Substitutions in a nanobody against a 14-3-3 protein

Our target is a eukaryotic 14-3-3 domain-containing protein: MDRTDLIQKAKLAEQAERYDDMADCMREVTEMGDICNNVLKLLDNYLITNSKNPESKVFYLKMKGDYYRYLAEVASGDNKSKTIENSQQAYQSAFDISKTEMEPTHPIRLGLALNFSVFFYEILNSPDKACELAKKAFDDAIAELDQLHEESYKDSTLIMQLLRDNLTLWTSDNAPEEGNAGEGEAGETEN

Our starting nanobody, numbered sequentially like the target, is: QVQLQESGGGLVQAGGSLRLSCTTSGFTSSNYIDSWFRQAPGEEREFVGAIFGSDGSTDYADSVEGRFTISRDNAKNTFYLQMNSLKTEDTAVYYCARLDEPPNPRRDLAVELVWGQGTQVTVSS

Every structure and effect here comes from computing and comparing models, and none is measured.

Trial 1. D59Y, in the binder's CDR2, appears highly detrimental to predicted binding. In the starting design, Asp59 rests against the target's Asn50 and Ser51 and hydrogen-bonds to the backbone of its Lys52. With tyrosine, the complex cannot be placed reliably, so we have no new contacts to read. Perhaps the ring is too bulky for this spot, where a target helix runs into a loop. The starting design remains the template, meaning the best design so far, on which each trial builds.

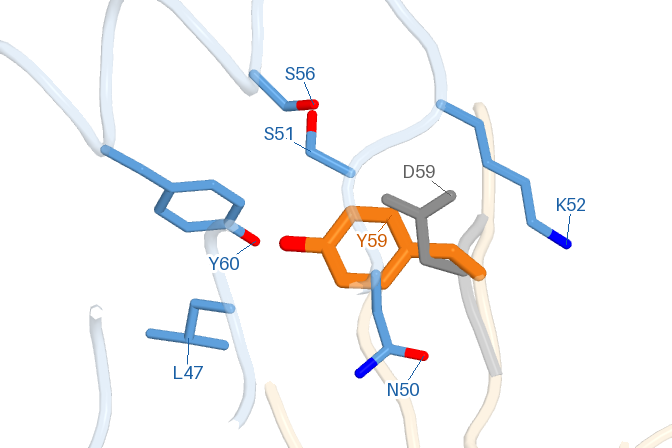
D59Y, laid onto the earlier design's pose near target Asn50, Ser51 and Lys52, with the old side chain gray, the new one orange and target residues blue. Only one of the repeated predictions is pictured each time, with dashes for its possible hydrogen bonds; the description keeps to bonds found in a majority of the models.

Trial 2. After R107S, in CDR3, the binder is expected to bind much as before. Arg107 hydrogen-bonds to target Asn166 through its own backbone, whereas serine makes no lasting contact. Elsewhere, binder Phe37 picks up target Leu47. The long, charged side chain seems dispensable, but the template stays as it is.

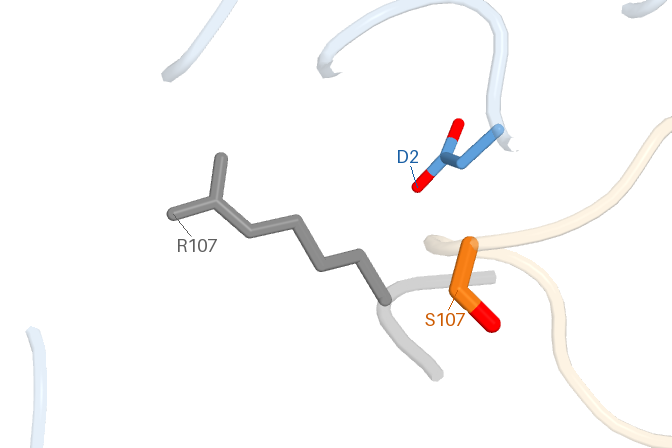
R107S near target Asp2, with the old binder laid onto the new pose.

Trial 3. The V111F variant is predicted to bind far less avidly than the template. Val111, in CDR3, sits against Asp66 and Tyr67 on a target helix, and with phenylalanine no dependable arrangement emerges. A reasonable inference is that there is room for a compact, branched side chain but not for a ring. We keep valine.

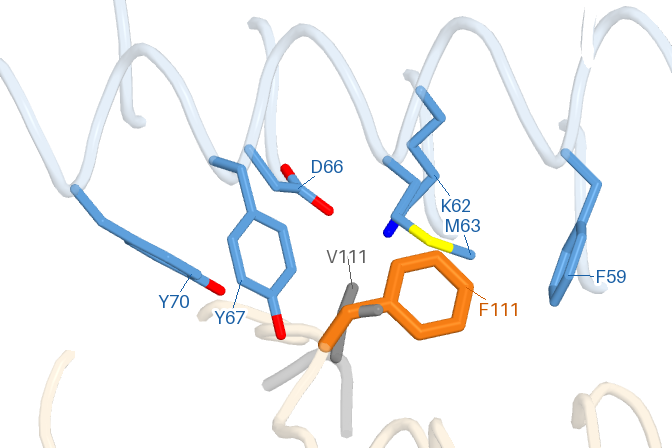
V111F beside target Phe59, Met63, Asp66 and Tyr67.

Trial 4. We evaluate N31D, in CDR1. This binder is predicted to bind more weakly than the template. Asn31 lies against target Pro107, while the variant's placement is too uncertain to assign contacts. Aspartate is nearly the same size, which points to its charge: neighbouring binder Ser30 hydrogen-bonds to target Asp155, and another carboxylate may be unwelcome nearby. Asn31 stays.

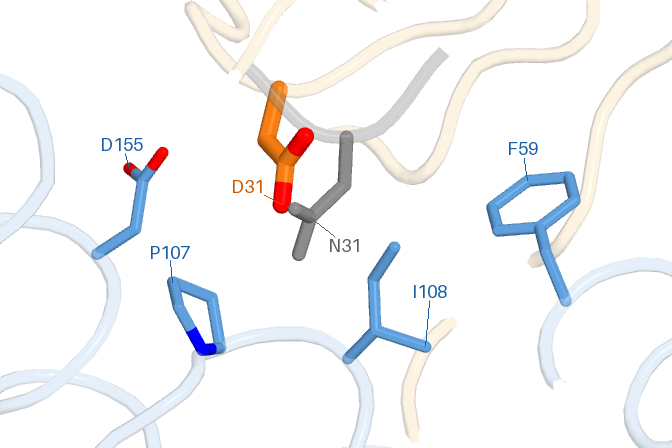
N31D with target Pro107, Ile108 and Asp155.

Trial 5. A50Q, in CDR2, appears inconsequential for modelled binding. Alanine only grazes target Tyr60, and the longer glutamine both packs against it and hydrogen-bonds to it. Meanwhile, binder Asp59 loses its contact with target Ser51 and its hydrogen bond to target Lys52. The gains and losses may simply cancel, and we keep alanine.

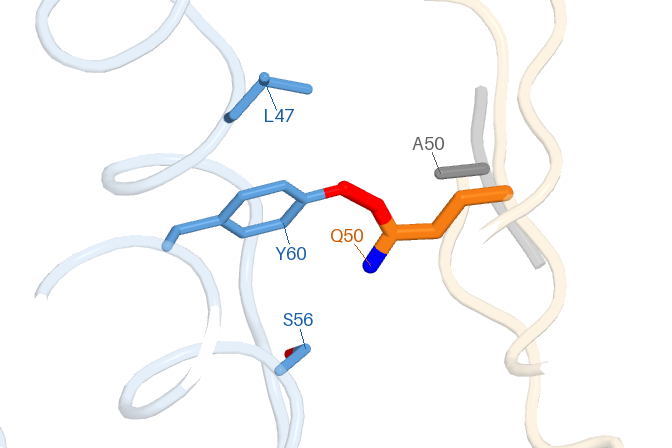
A50Q with target Leu47, Ser56 and Tyr60.

Trial 6. After N31M, D59R and L109F together, one in each CDR, the binder is expected to bind much more loosely. In the template, Asn31 touches target Pro107, Asp59 holds the target's Asn50 to Lys52 stretch, and the Leu109 backbone hydrogen-bonds to target Asn115. The variant has no trustworthy placement. Losing Asp59 is a suspect, given the first trial, but we cannot separate the three substitutions, and none is kept.

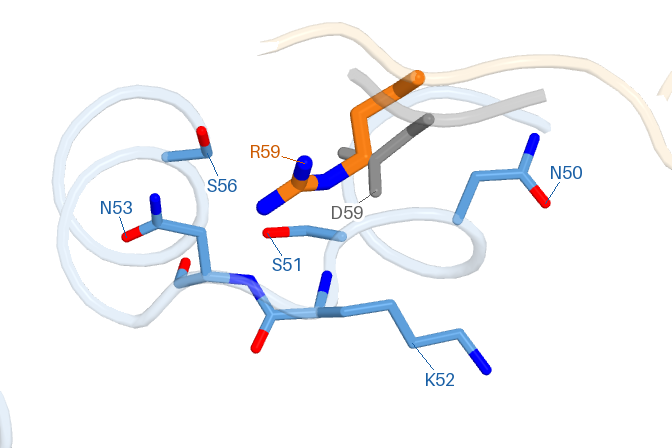
D59R with target Asn50, Ser51, Lys52 and Ser56.

Trial 7. The D59L variant is predicted to bind far less avidly than the template. Once again, the model cannot settle on a complex. Leucine is much closer to aspartate in size than tyrosine is, so bulk alone is a poor explanation. More likely, the polar edge around target Asn50, Ser51 and Lys52 favors a short side chain that accepts hydrogen bonds. Asp59 stays.

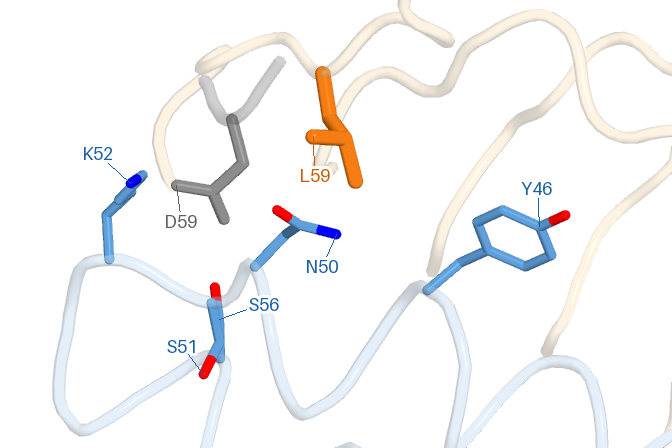
D59L with target Asn50, Ser51, Lys52 and Ser56.

Trial 8. We evaluate L113W, near the end of CDR3. This binder is computed to bind about as strongly as the template. Leucine touches target Val39, while tryptophan lies against target Leu47 and Met63 instead. That looks like an even trade of hydrophobic contacts at a position with room to spare. The template keeps leucine.

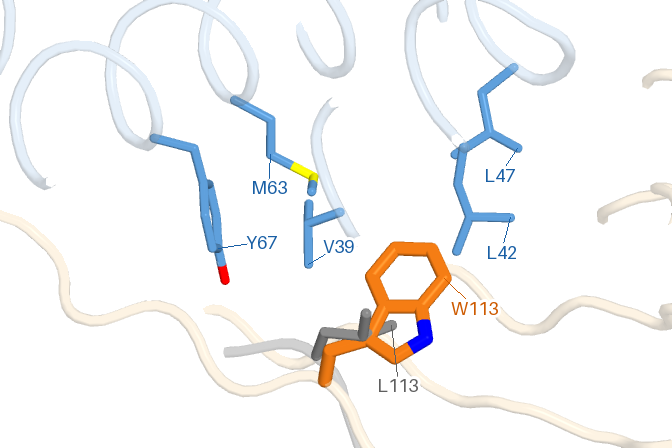
L113W with target Val39, Leu47 and Met63.

Trial 9. P102I, in CDR3, appears beneficial to predicted binding. Neither proline nor isoleucine touches the target consistently, so direct contacts don't explain it. Further along the loop, binder Arg107 now packs against target Asn166. Proline restricts the backbone, and replacing it may let the loop settle more comfortably. This variant becomes the template.

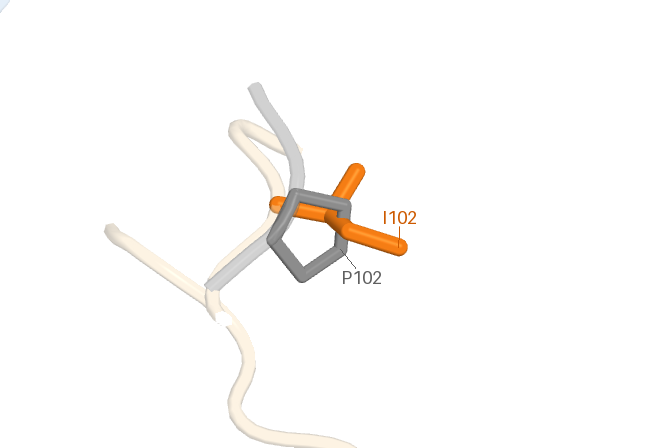
P102I, with no target residue close enough to be drawn.

Trial 10. After F52L, in CDR2, the binder is expected to bind tighter. In the template, Phe52 contacts target Glu55 and Ile108. Leucine retains only Glu55, but over in CDR3, binder Leu109 gains packing against target Leu114. Possibly the smaller side chain lets the nanobody seat better as a whole, at the price of a local contact. F52L joins P102I in the template.

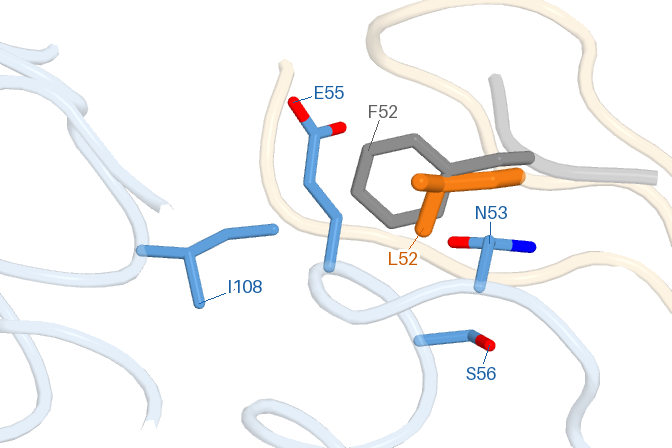
F52L with target Glu55, Ser56 and Ile108.

Trial 11. The E101R variant is predicted to bind about as well as the template. Glu101, in CDR3, touches target Phe59 and forms a salt bridge with target Lys62, but also sits near the like charge of target Asp66. Arginine bridges to target Asp155 instead, while binder Asn31 loses a hydrogen bond to the backbone of target Pro107. With partners of both signs within reach, either charge seems workable. We keep glutamate.

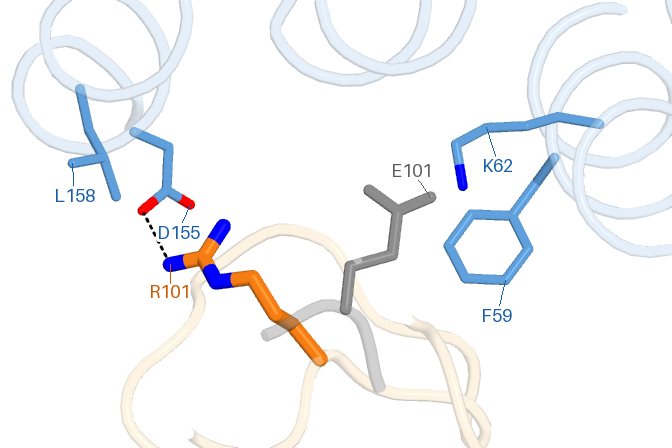
E101R with target Phe59, Lys62 and Asp155.

Trial 12. We evaluate A110R, also in CDR3. This binder is predicted to bind more weakly than the template. Alanine just brushes target Thr4 and Tyr70. Arginine lies against that tyrosine and forms a salt bridge with target Glu73, but it also approaches target Arg69, and binder Leu99 loses its packing against target Phe59. The repulsion and lost packing may together outweigh the new bridge. Ala110 stays.

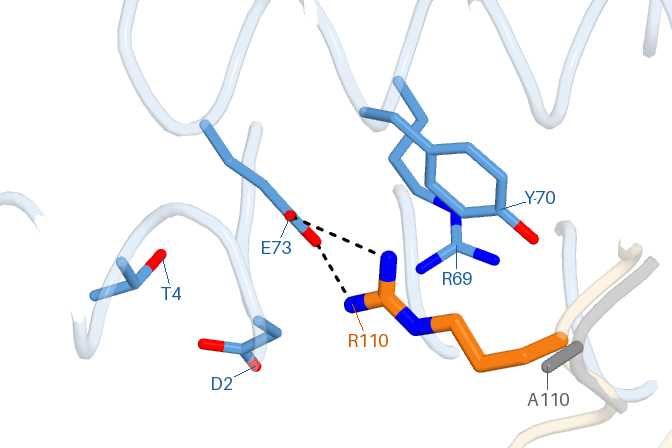
A110R with target Arg69, Tyr70 and Glu73.

Trial 13. The combination of D55S, N104R and R107G appears beneficial to modelled binding. In CDR2, Asp55 sits near the like charge of target Glu55, and serine offers a hydrogen bond instead. In CDR3, Asn104 has no stable partner, whereas arginine reaches target Tyr70, despite coming close to target Arg69. Gly107 gives up side-chain packing but preserves the backbone hydrogen bond to target Asn166. Binder Asn31 also loses its contacts with target Pro107 and Ile108. Relieving the repulsion with Glu55 is an appealing explanation, but no variant isolates it. All three substitutions enter the template.

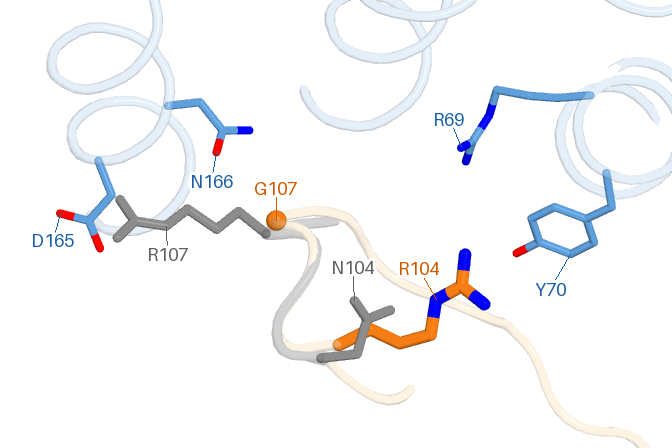
R107G and N104R with target Arg69, Tyr70 and Asn166.

Trial 14. After L109H, in CDR3, the binder is expected to bind much more loosely. Leucine nestles against target Gly111, Leu114 and Ile159, with its backbone hydrogen-bonded to target Asn115. Histidine loses all of this and only skims target Lys62, Asp66 and Tyr70. Distant contacts shift too: binder Phe47 leaves target Tyr46, and CDR2 gains hydrogen bonds to target Asn53. This suggests that leucine anchors the loop in a hydrophobic patch that a polar ring suits poorly. Leu109 stays.

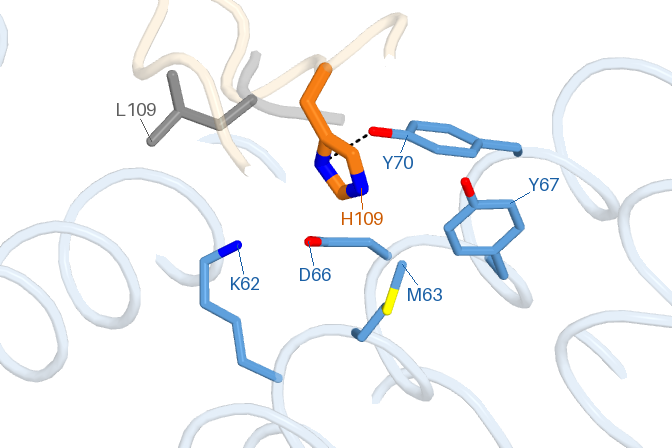
L109H near target Lys62, Asp66 and Tyr70, with the old binder laid onto the new pose.

Trial 15. The S57K variant is predicted to bind about as well as the template. Ser57, in CDR2, makes only glancing contact with target Asn53 and Glu55. Lysine lies along that asparagine but forms no salt bridge with the glutamate, which may be why its charge adds little. We keep serine.

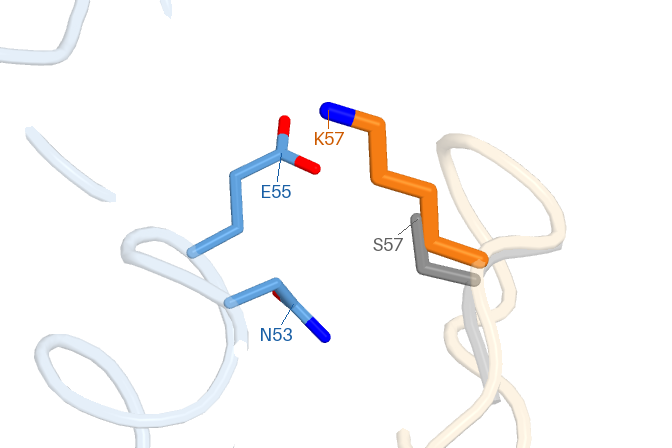
S57K with target Asn53 and Glu55.

The best design overall is therefore the one from trial 13, carrying F52L, D55S, P102I, N104R and R107G. It is predicted to bind far better than the start, and its interface is modelled with confidence.

Its sequence is: QVQLQESGGGLVQAGGSLRLSCTTSGFTSSNYIDSWFRQAPGEEREFVGAILGSSGSTDYADSVEGRFTISRDNAKNTFYLQMNSLKTEDTAVYYCARLDEIPRPRGDLAVELVWGQGTQVTVSS

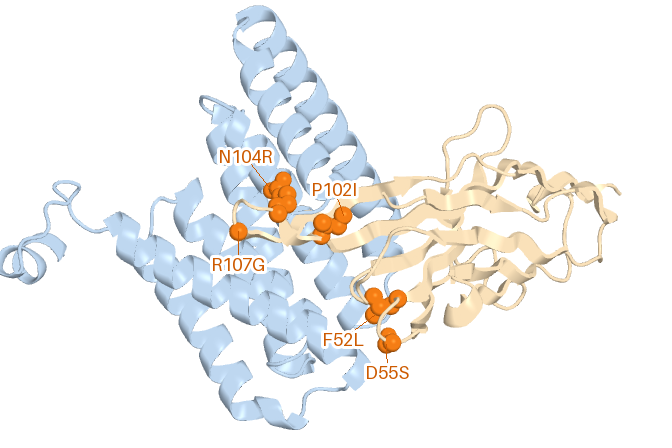
The whole final complex, with the target pale blue, the binder pale orange and side chains that differ from the start as orange spheres.

So what does this target want from a binder? In CDR3, the predictions favor leucine at binder position 109, against target Leu114 and Ile159, followed by the compact Ala110 and Val111. In CDR2, they favor Asp59, which in the final model hydrogen-bonds to target Ser56 and the backbone of target Lys52. They also prefer leucine to phenylalanine at binder position 52, and isoleucine to proline at 102. The binder's Ser55, Arg104 and Gly107 are supported only as a set.

Around these, the binder's Phe37 and Phe47 cover target Tyr46 and Leu47, its Ile33 and Leu99 cover target Phe59 and Tyr60, and its Glu65 and Asp108 form salt bridges with target Lys52 and Arg69, respectively. These contacts suggest keeping those hydrophobic and acidic side chains, though no trial tests them.

On the binder, the predictions argue against tyrosine or leucine at 59, histidine at 109 and phenylalanine at 111, and less strongly against aspartate at 31 and arginine at 110. Positions 50, 57, 101 and 113 accept the larger side chains tried without benefit, so judge any new contact by what happens to the rest of the interface.